The site to be covered on the ribonuclease VapC poses a mixed chemical problem: its helices display nonpolar side chains next to charged ones, and a binder has to sit against both. Here the binder is a nanobody (VHH). All structures and binding outcomes that follow are predictions from a computational model, and none has been measured in an experiment.

Target sequence: MTRSPAVPGGTLVLDSEGLAKAVLRDRTVTGWLALARADDLRVITSAATLVEVVHPRINRPALEWTLSRLVVEPVTEPIARHAAALLADAGLHGHKNAIDAMLGATALAAHGPVTVLTSDPDDLTALCGGRVTVIKV

Starting nanobody: QLQLVESGGGLVQAGGSLRLSCTASGRTDIMGWFRQGPGKEREFVALIFVETGSTYYADSVKGRFTISRDNAKNTLYLQMNSLKSEDTAVYYCAALPDFEPWAPTPLYWGKGTRVTVSS

This is the structural model for those sequences.
């Protein structure tokens, strides 16, 4: 086996659907998580994303196991202000897009290269532009 | 002991094309290409999920690079078209031989093959 170069940092980001699929053991999402883990990449989501994913009937042991394998980033005032700017620049308003914008701001603040797993890549692409790779899952 | 052997690197003019190959010595569930340019961190280029044939690309190469696999030969390909100077890098084949969700699975790497794109 050839000695690999030192693994720098990179970040894998789960949006609401990516996180929900991780909890459900979706094979595509768990494959991405296995790659990130094998390459020592950081895996994150936004605390705001939990509001969309966590519901009373969720499989709690699966949820807690999934969350233990990633970092839930807080929505700080700088992140919230950046999310608001992203919405304004994209011409978007309202609660419908706020969760995506907070995730987008979190992704843009992460150490790159950044990859985001989502079921709806159009919204995140509009918010983040070319600074992150957006993968539909 | 999964072994990955790359070939196909070389010097090519901007706008040109090159095809990389990587032969795996055993079963793989996910294969892909990563690259490390001069003074840069290693970055994801393309992946293929072997079971489904699903492919994924970094935004910087979409539309220009194509990943594919010949299952009979256990060989991964990267067709690189419309090459640019920023594509200059050592390209590494990587593979997960099989994985369980949430369990450690080692990522195997080839030695790399150098691609230089001149203007």
């Amino acid at each position: 086996m050839t000695r690999s170069p030192a693994v720098p940092g990179g970040t894998l980001v789960l949006d609401s659907e990516g996180l929900a699929k991780a909890v459900l053991r979706d094979r595509t999402v768990t494959g991405w998580l296995a790659l990130a883990r094998a390459d020592d990449l950081r895996v994150i989501t936004s605390a705001a994303t939990l509001v969309e994913v966590v519901h009373p009937r969720i499989n709690r042991p699966a949820l807690e196991w999934t969350l233990s394998r990633l970092v839930v980033e807080p929505v700080t005032e700088p992140i919230a202000r950046h999310a608001a700017a992203l919405l304004a620049d994209a011409g978007l308003h309202g609660h419908k897009n706020a969760i995506d914008a907070m995730l987008g701001a979190t992704a843009l603040a992460a150490h790159g290269p950044v990859t985001v797993l989502t079921s709806d890549p159009d919204d995140l692409t509009a918010l983040c532009g070319g600074r992150v790779t957006v993968i539909k899952v | 002991q999964l072994q990955l052997v790359e070939s196909g690197g070389g010097l090519v003019q901007a706008g040109g094309s090159l095809r990389l190959s990587c032969t795996a010595s055993g079963r793989t569930d996910i294969m892909g290409w990563f690259r490390q340019g001069p003074g840069k961190e290693r970055e994801f280029v393309a992946l293929i999920f072997v079971e489904t044939g699903s492919t994924y690309y970094a935004d910087s190469v979409k539309g220009r690079f194509t990943i594919s696999r010949d299952n009979a030969k256990n060989t991964l390909y990267l067709q690189m078209n419309s090459l640019k100077s920023e594509d200059t890098a050592v390209y590494y084949c990587a593979a997960l031989p099989d994985f369980e969700p949430w369990a450690p699975t080692p990522l195997y790497w080839g030695k790399g093959t150098r691609v230089t794109v001149s203007s």

Residues are numbered sequentially along each chain, not by an antibody scheme. At the start, the nanobody lies mainly against the target's helical stretch from R27 to D39. Each trial mutates the baseline, meaning the best design so far, and is compared with it. Mutations are carried forward only when the variant ranks better.

Trial 1 makes F49->I. The nanobody's F49 rests against target T28, G31 and W32. Computed binding goes down sharply, and the variant cannot be placed on the target with confidence. Glycine has no side chain, so G31 leaves a flat patch on the helix, which an aromatic ring probably covers better than a shorter, branched isoleucine.

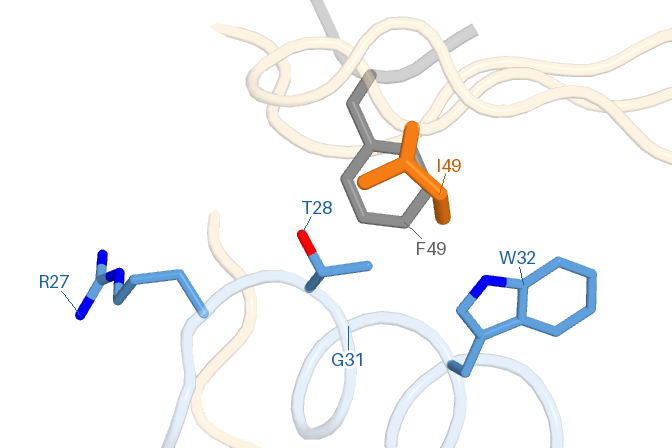
F49->I, with the old side chain in gray, the new one in orange and target R27, T28, G31 and W32 in blue. Here and below, any dashes link polar atoms that lie close in one sampled model; the text follows the consensus of the predictions, so the two can differ.

Trial 2 makes L96->I, at a leucine touching target A34 and L35. The variant ranks about the same and is not kept. Isoleucine reaches the same residues, and nanobody Y56 picks up target T28. With size and hydrophobicity preserved, moving the branch seems to matter little.

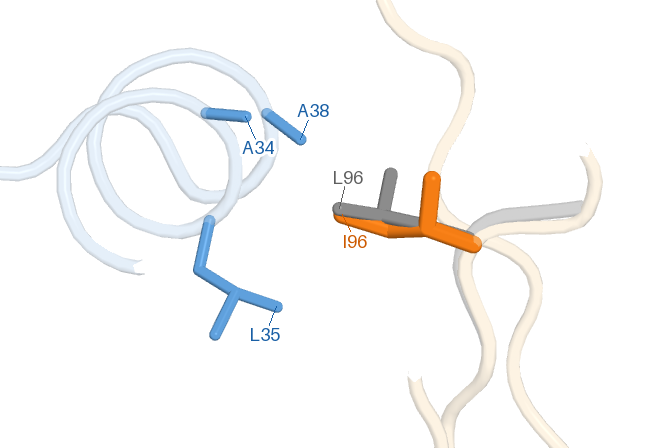
L96->I beside target A34, L35 and A38.

Trial 3 combines E51->T + P104->E + L107->Y. E51 forms a salt bridge with target R27, P104 grazes target R37, and L107 lies against target A38 and D39. The combination is predicted to bind worse. No reliable complex emerges. Tyrosine may be too bulky, or losing proline may loosen the loop, but the mutations cannot be judged separately.

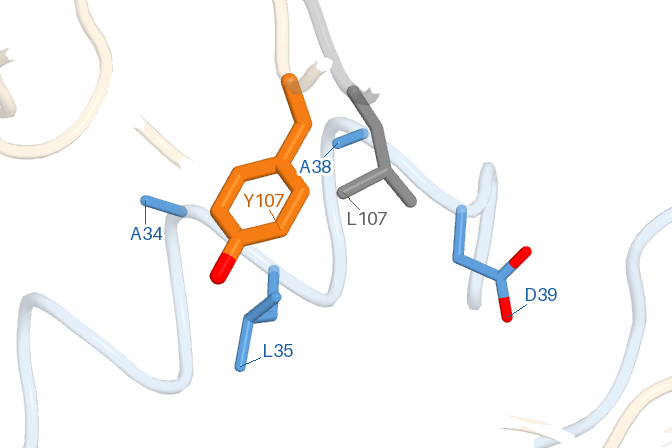
L107->Y beside target A34, L35, A38 and D39.

Trial 4, L96->A, returns to the leucine that meets target A34 and L35. The calculation strongly disfavors it and finds no convincing binding position. Since isoleucine is tolerated here, the likely trouble is lost volume: alanine is nonpolar too, but too short to fill the space against the helix.

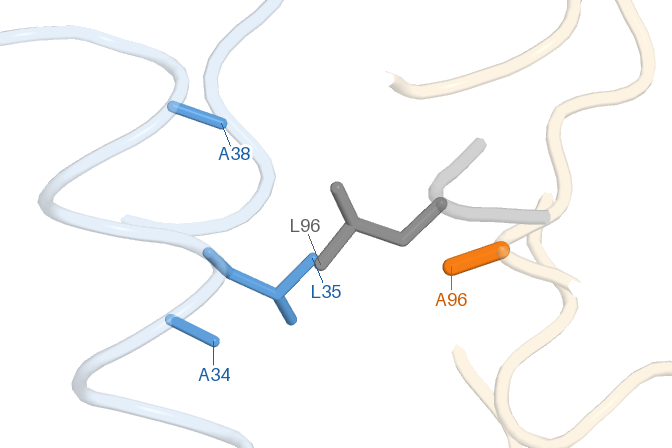
L96->A with target A34, L35 and A38.

Trial 5 makes E51->R, reversing the charge of a residue salt-bridged to target R27. Computed binding goes up, and this variant becomes the baseline. R51 now puts a positive charge near the positive R27, while nanobody Q36 and F44 gain contacts with target V7 and T133, respectively. The local contacts do not explain the gain, although a small shift of the whole nanobody might. A modelled salt bridge evidently need not be worth preserving.

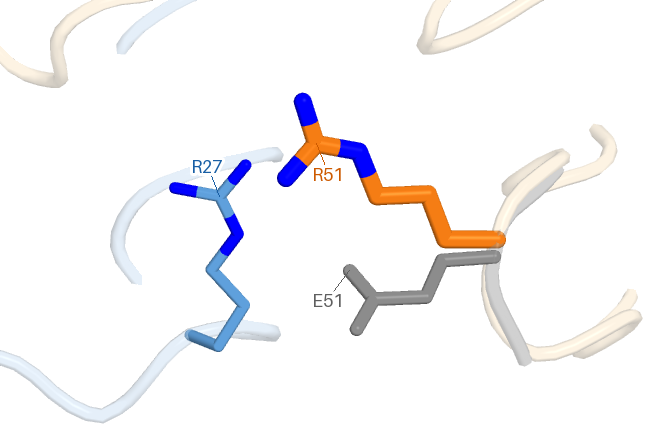
E51->R next to target R27.

Trial 6 makes I30->L, where the isoleucine sits against target G31. The swap is predicted to be tolerated, with no clear gain, so the baseline stays. Leucine also covers G31. Nanobody Y56 and F99 gain target T28 and T30, and nanobody Q36 loses target V7. The two isomers appear to do the same job.

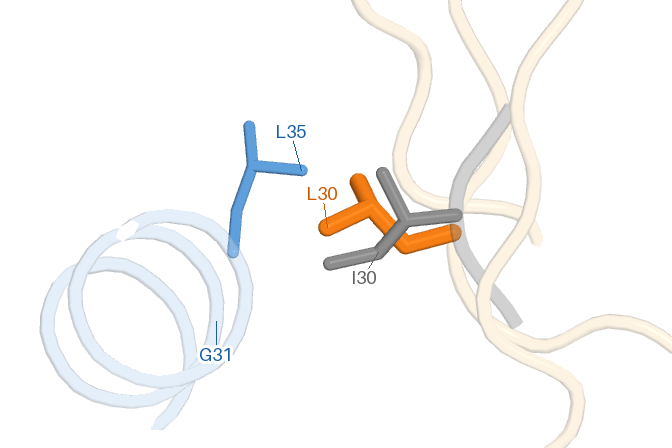
I30->L beside target G31 and L35.

Trial 7 makes L47->N, at a framework leucine nestled against target W32 and L35. The variant ranks far worse, and its placement becomes uncertain. Asparagine is close to leucine in size, so polarity is the likely cause: its amide would give up hydrogen bonds with water and find little compensation on this greasy surface.

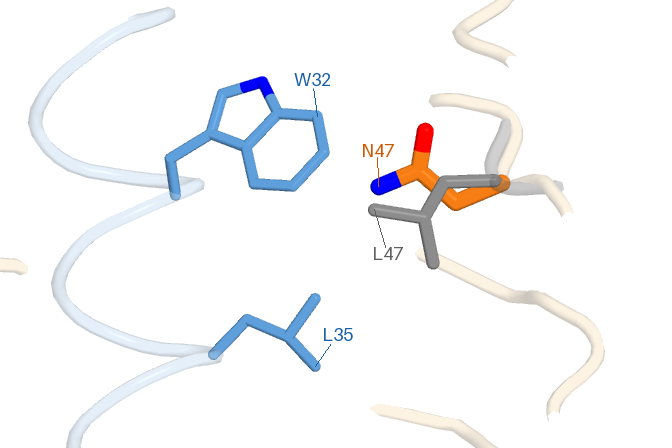
L47->N, laid onto the earlier design's pose, with target W32 and L35.

Trial 8 makes P106->W, at a proline with no consistent target contact. Computed binding goes down. The tryptophan only brushes target A38, and nanobody Q36 loses target V7. The large ring seems to bury too little surface to repay the loss of a proline that may shape the loop.

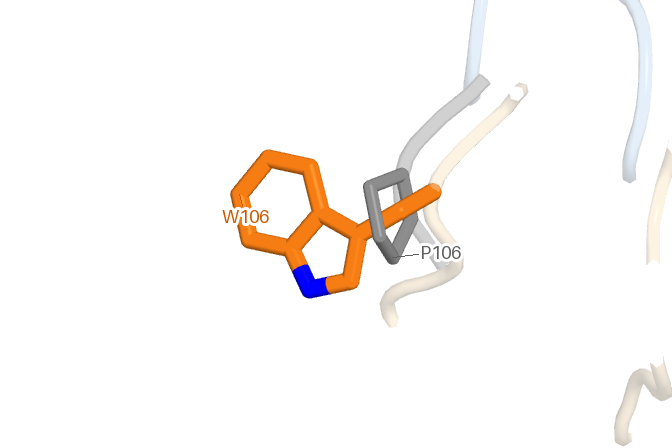
P106->W, with no target residue close enough to be drawn.

Trial 9 makes W102->D. In the current baseline, W102 lies against target L33, W65, T66 and R69 and has a backbone hydrogen bond to target R37. The mutation is predicted to be advantageous and joins R51 in the baseline. D102 forms a salt bridge with target R25 and a hydrogen bond with target W65. Nanobody F99 gains target T30, while nanobody E41 and W109 lose their packing against target H111 and D39. Well-matched polar partners probably suit this arginine-rich area better than broad aromatic contact does.

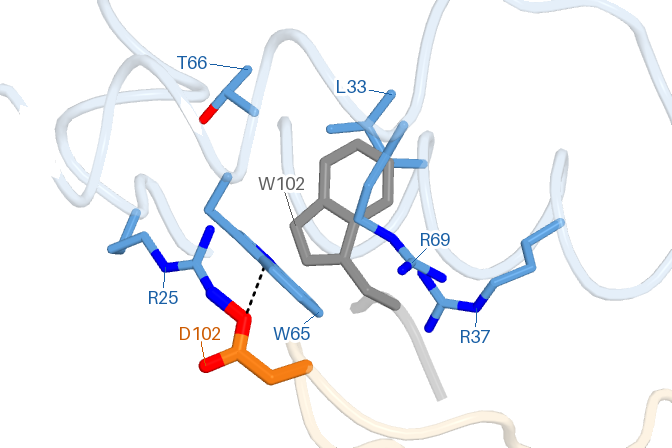
W102->D among target R25, L33, R37, W65, T66 and R69.

Trial 10 combines Y56->L + L96->V + F99->S. In the baseline, Y56 touches target W32 and I135, L96 touches target A34, and F99 spreads over target R27, T30, G31 and A34. The variant is predicted to bind far worse, and it has no dependable bound arrangement. Every replacement is smaller than the original, so lost packing is a plausible cause, though no single mutation can be blamed.

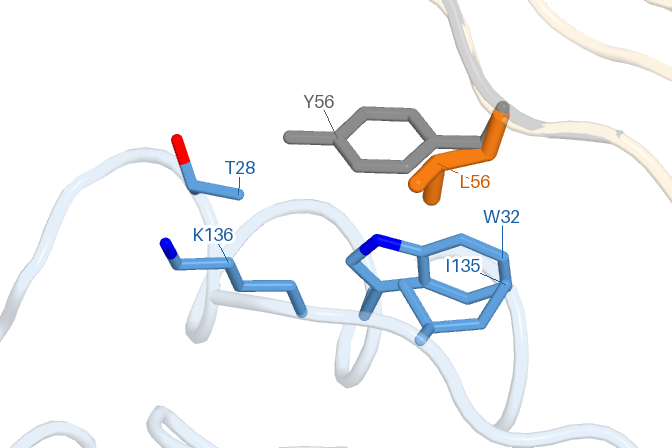
Y56->L, laid onto the earlier design's pose, with target T28, W32, I135 and K136.

Trial 11 repeats I30->L, now with D102 present and with I30 still against target G31. Computed binding is essentially unchanged, and the mutation is not kept. Leucine holds the G31 contact. Nanobody F34 and P101 gain target L35 and R25, and nanobody D59 adds a backbone hydrogen bond to target T133. Extra contacts in a model do not guarantee a better ranking.

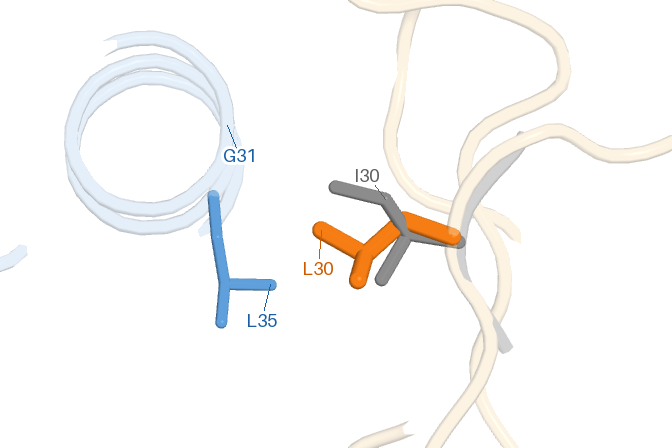
I30->L with target G31 and L35.

Trial 12 combines F49->S + R51->Y + A103->D. F49 covers target T28, G31 and W32, R51 sits near target R27, and A103 just reaches target R37. The set is predicted to be severely damaging, leaving no trustworthy complex to inspect. Losing the ring at 49 could be enough, judging by trial 1, but the other mutations may contribute.

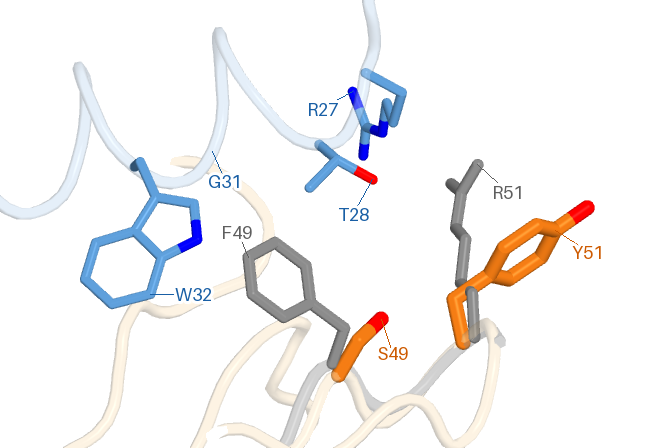
F49->S and R51->Y, laid onto the earlier design's pose, with target R27, T28, G31 and W32.

Trial 13 makes L107->R, at a leucine now touching target L35, A38 and D39. Computed binding goes down steeply, and the nanobody's position is no longer well defined. Arginine could in principle pair with D39, but the result suggests that nonpolar packing on L35 and A38 matters more here.

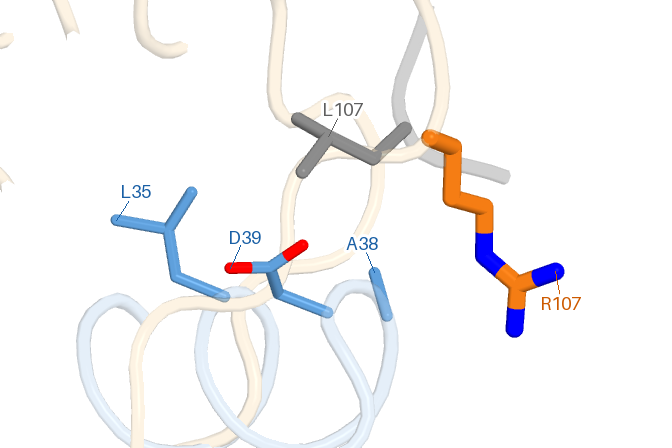
L107->R, laid onto the earlier design's pose, with target L35, A38 and D39.

Trial 14 combines I30->L + S54->D + L96->I. I30 meets target G31, S54 has no lasting target contact, and L96 meets target A34. The calculation favors this variant, and all three mutations enter the baseline. L30 stays on G31, D54 still has no steady partner, and I96 reaches target L35 as well as A34. Nanobody F34, D59 and P101 gain the same contacts as in trial 11. Each isomer swap was neutral alone on the baselines tried, and S54->D is untested alone, so the gain could come from the aspartate or from the combination. The contacts do not settle which.

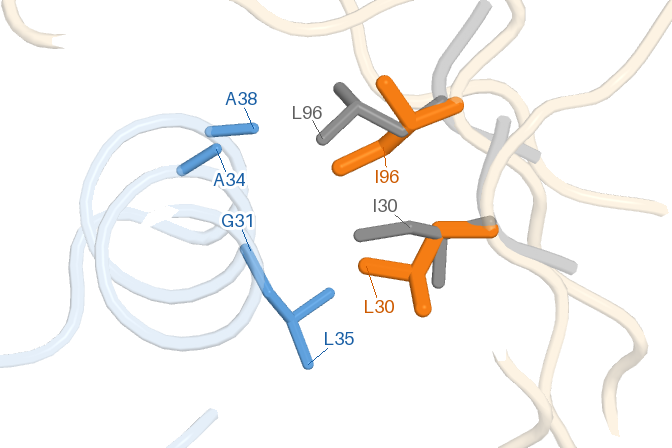
L96->I and I30->L with target G31, A34, L35 and A38.

Trial 15 makes L30->R, at the leucine lying over target G31. The variant ranks far worse and cannot be positioned reliably. Isoleucine and leucine both suit this spot, so it probably offers neither the room nor the solvation that a long, charged side chain needs.

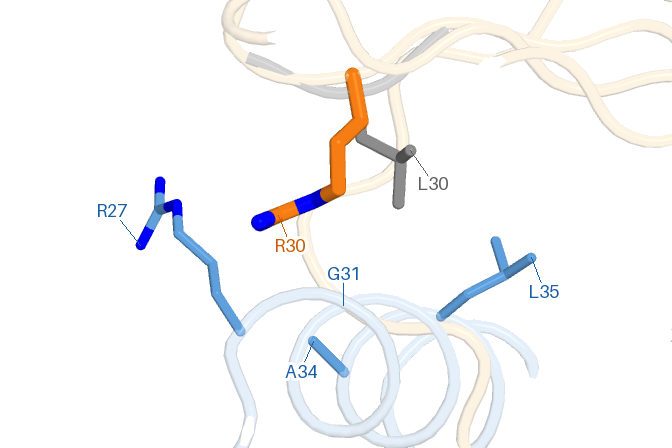
L30->R, laid onto the earlier design's pose, with target R27, G31, A34 and L35.

The best design overall comes from trial 14. It carries I30->L + E51->R + S54->D + L96->I + W102->D and is predicted to bind far better than the start, with a confidently modelled interface.

Final nanobody: QLQLVESGGGLVQAGGSLRLSCTASGRTDLMGWFRQGPGKEREFVALIFVRTGDTYYADSVKGRFTISRDNAKNTLYLQMNSLKSEDTAVYYCAAIPDFEPDAPTPLYWGKGTRVTVSS

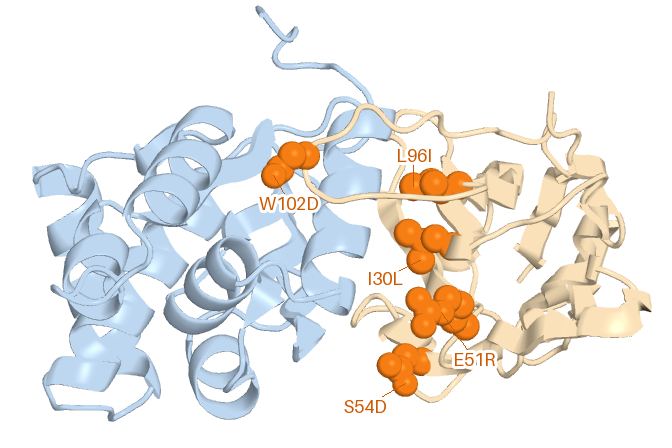
The whole final complex, with the target in pale blue, the nanobody in pale orange and side chains that differ from the start as orange spheres.

Against this target, the predictions favor a nonpolar cover over G31, W32, A34 and L35 of VapC. On the nanobody, that means phenylalanine at 49, leucine at 47 and 107, and leucine or isoleucine at 30 and 96. Nanobody F44, Y56 and F99 add aromatic packing, although none is tested alone. Around this core, the calculation favors aspartate at 102, paired with target R25 and W65, and arginine over glutamate at 51, for reasons the contacts leave unclear. Aspartate at 54 is supported only as part of a combination. The predictions disfavor removing the ring at 49, shrinking 96 to alanine, replacing the proline at 106 with tryptophan, and bringing polar or charged side chains into positions 30, 47 and 107.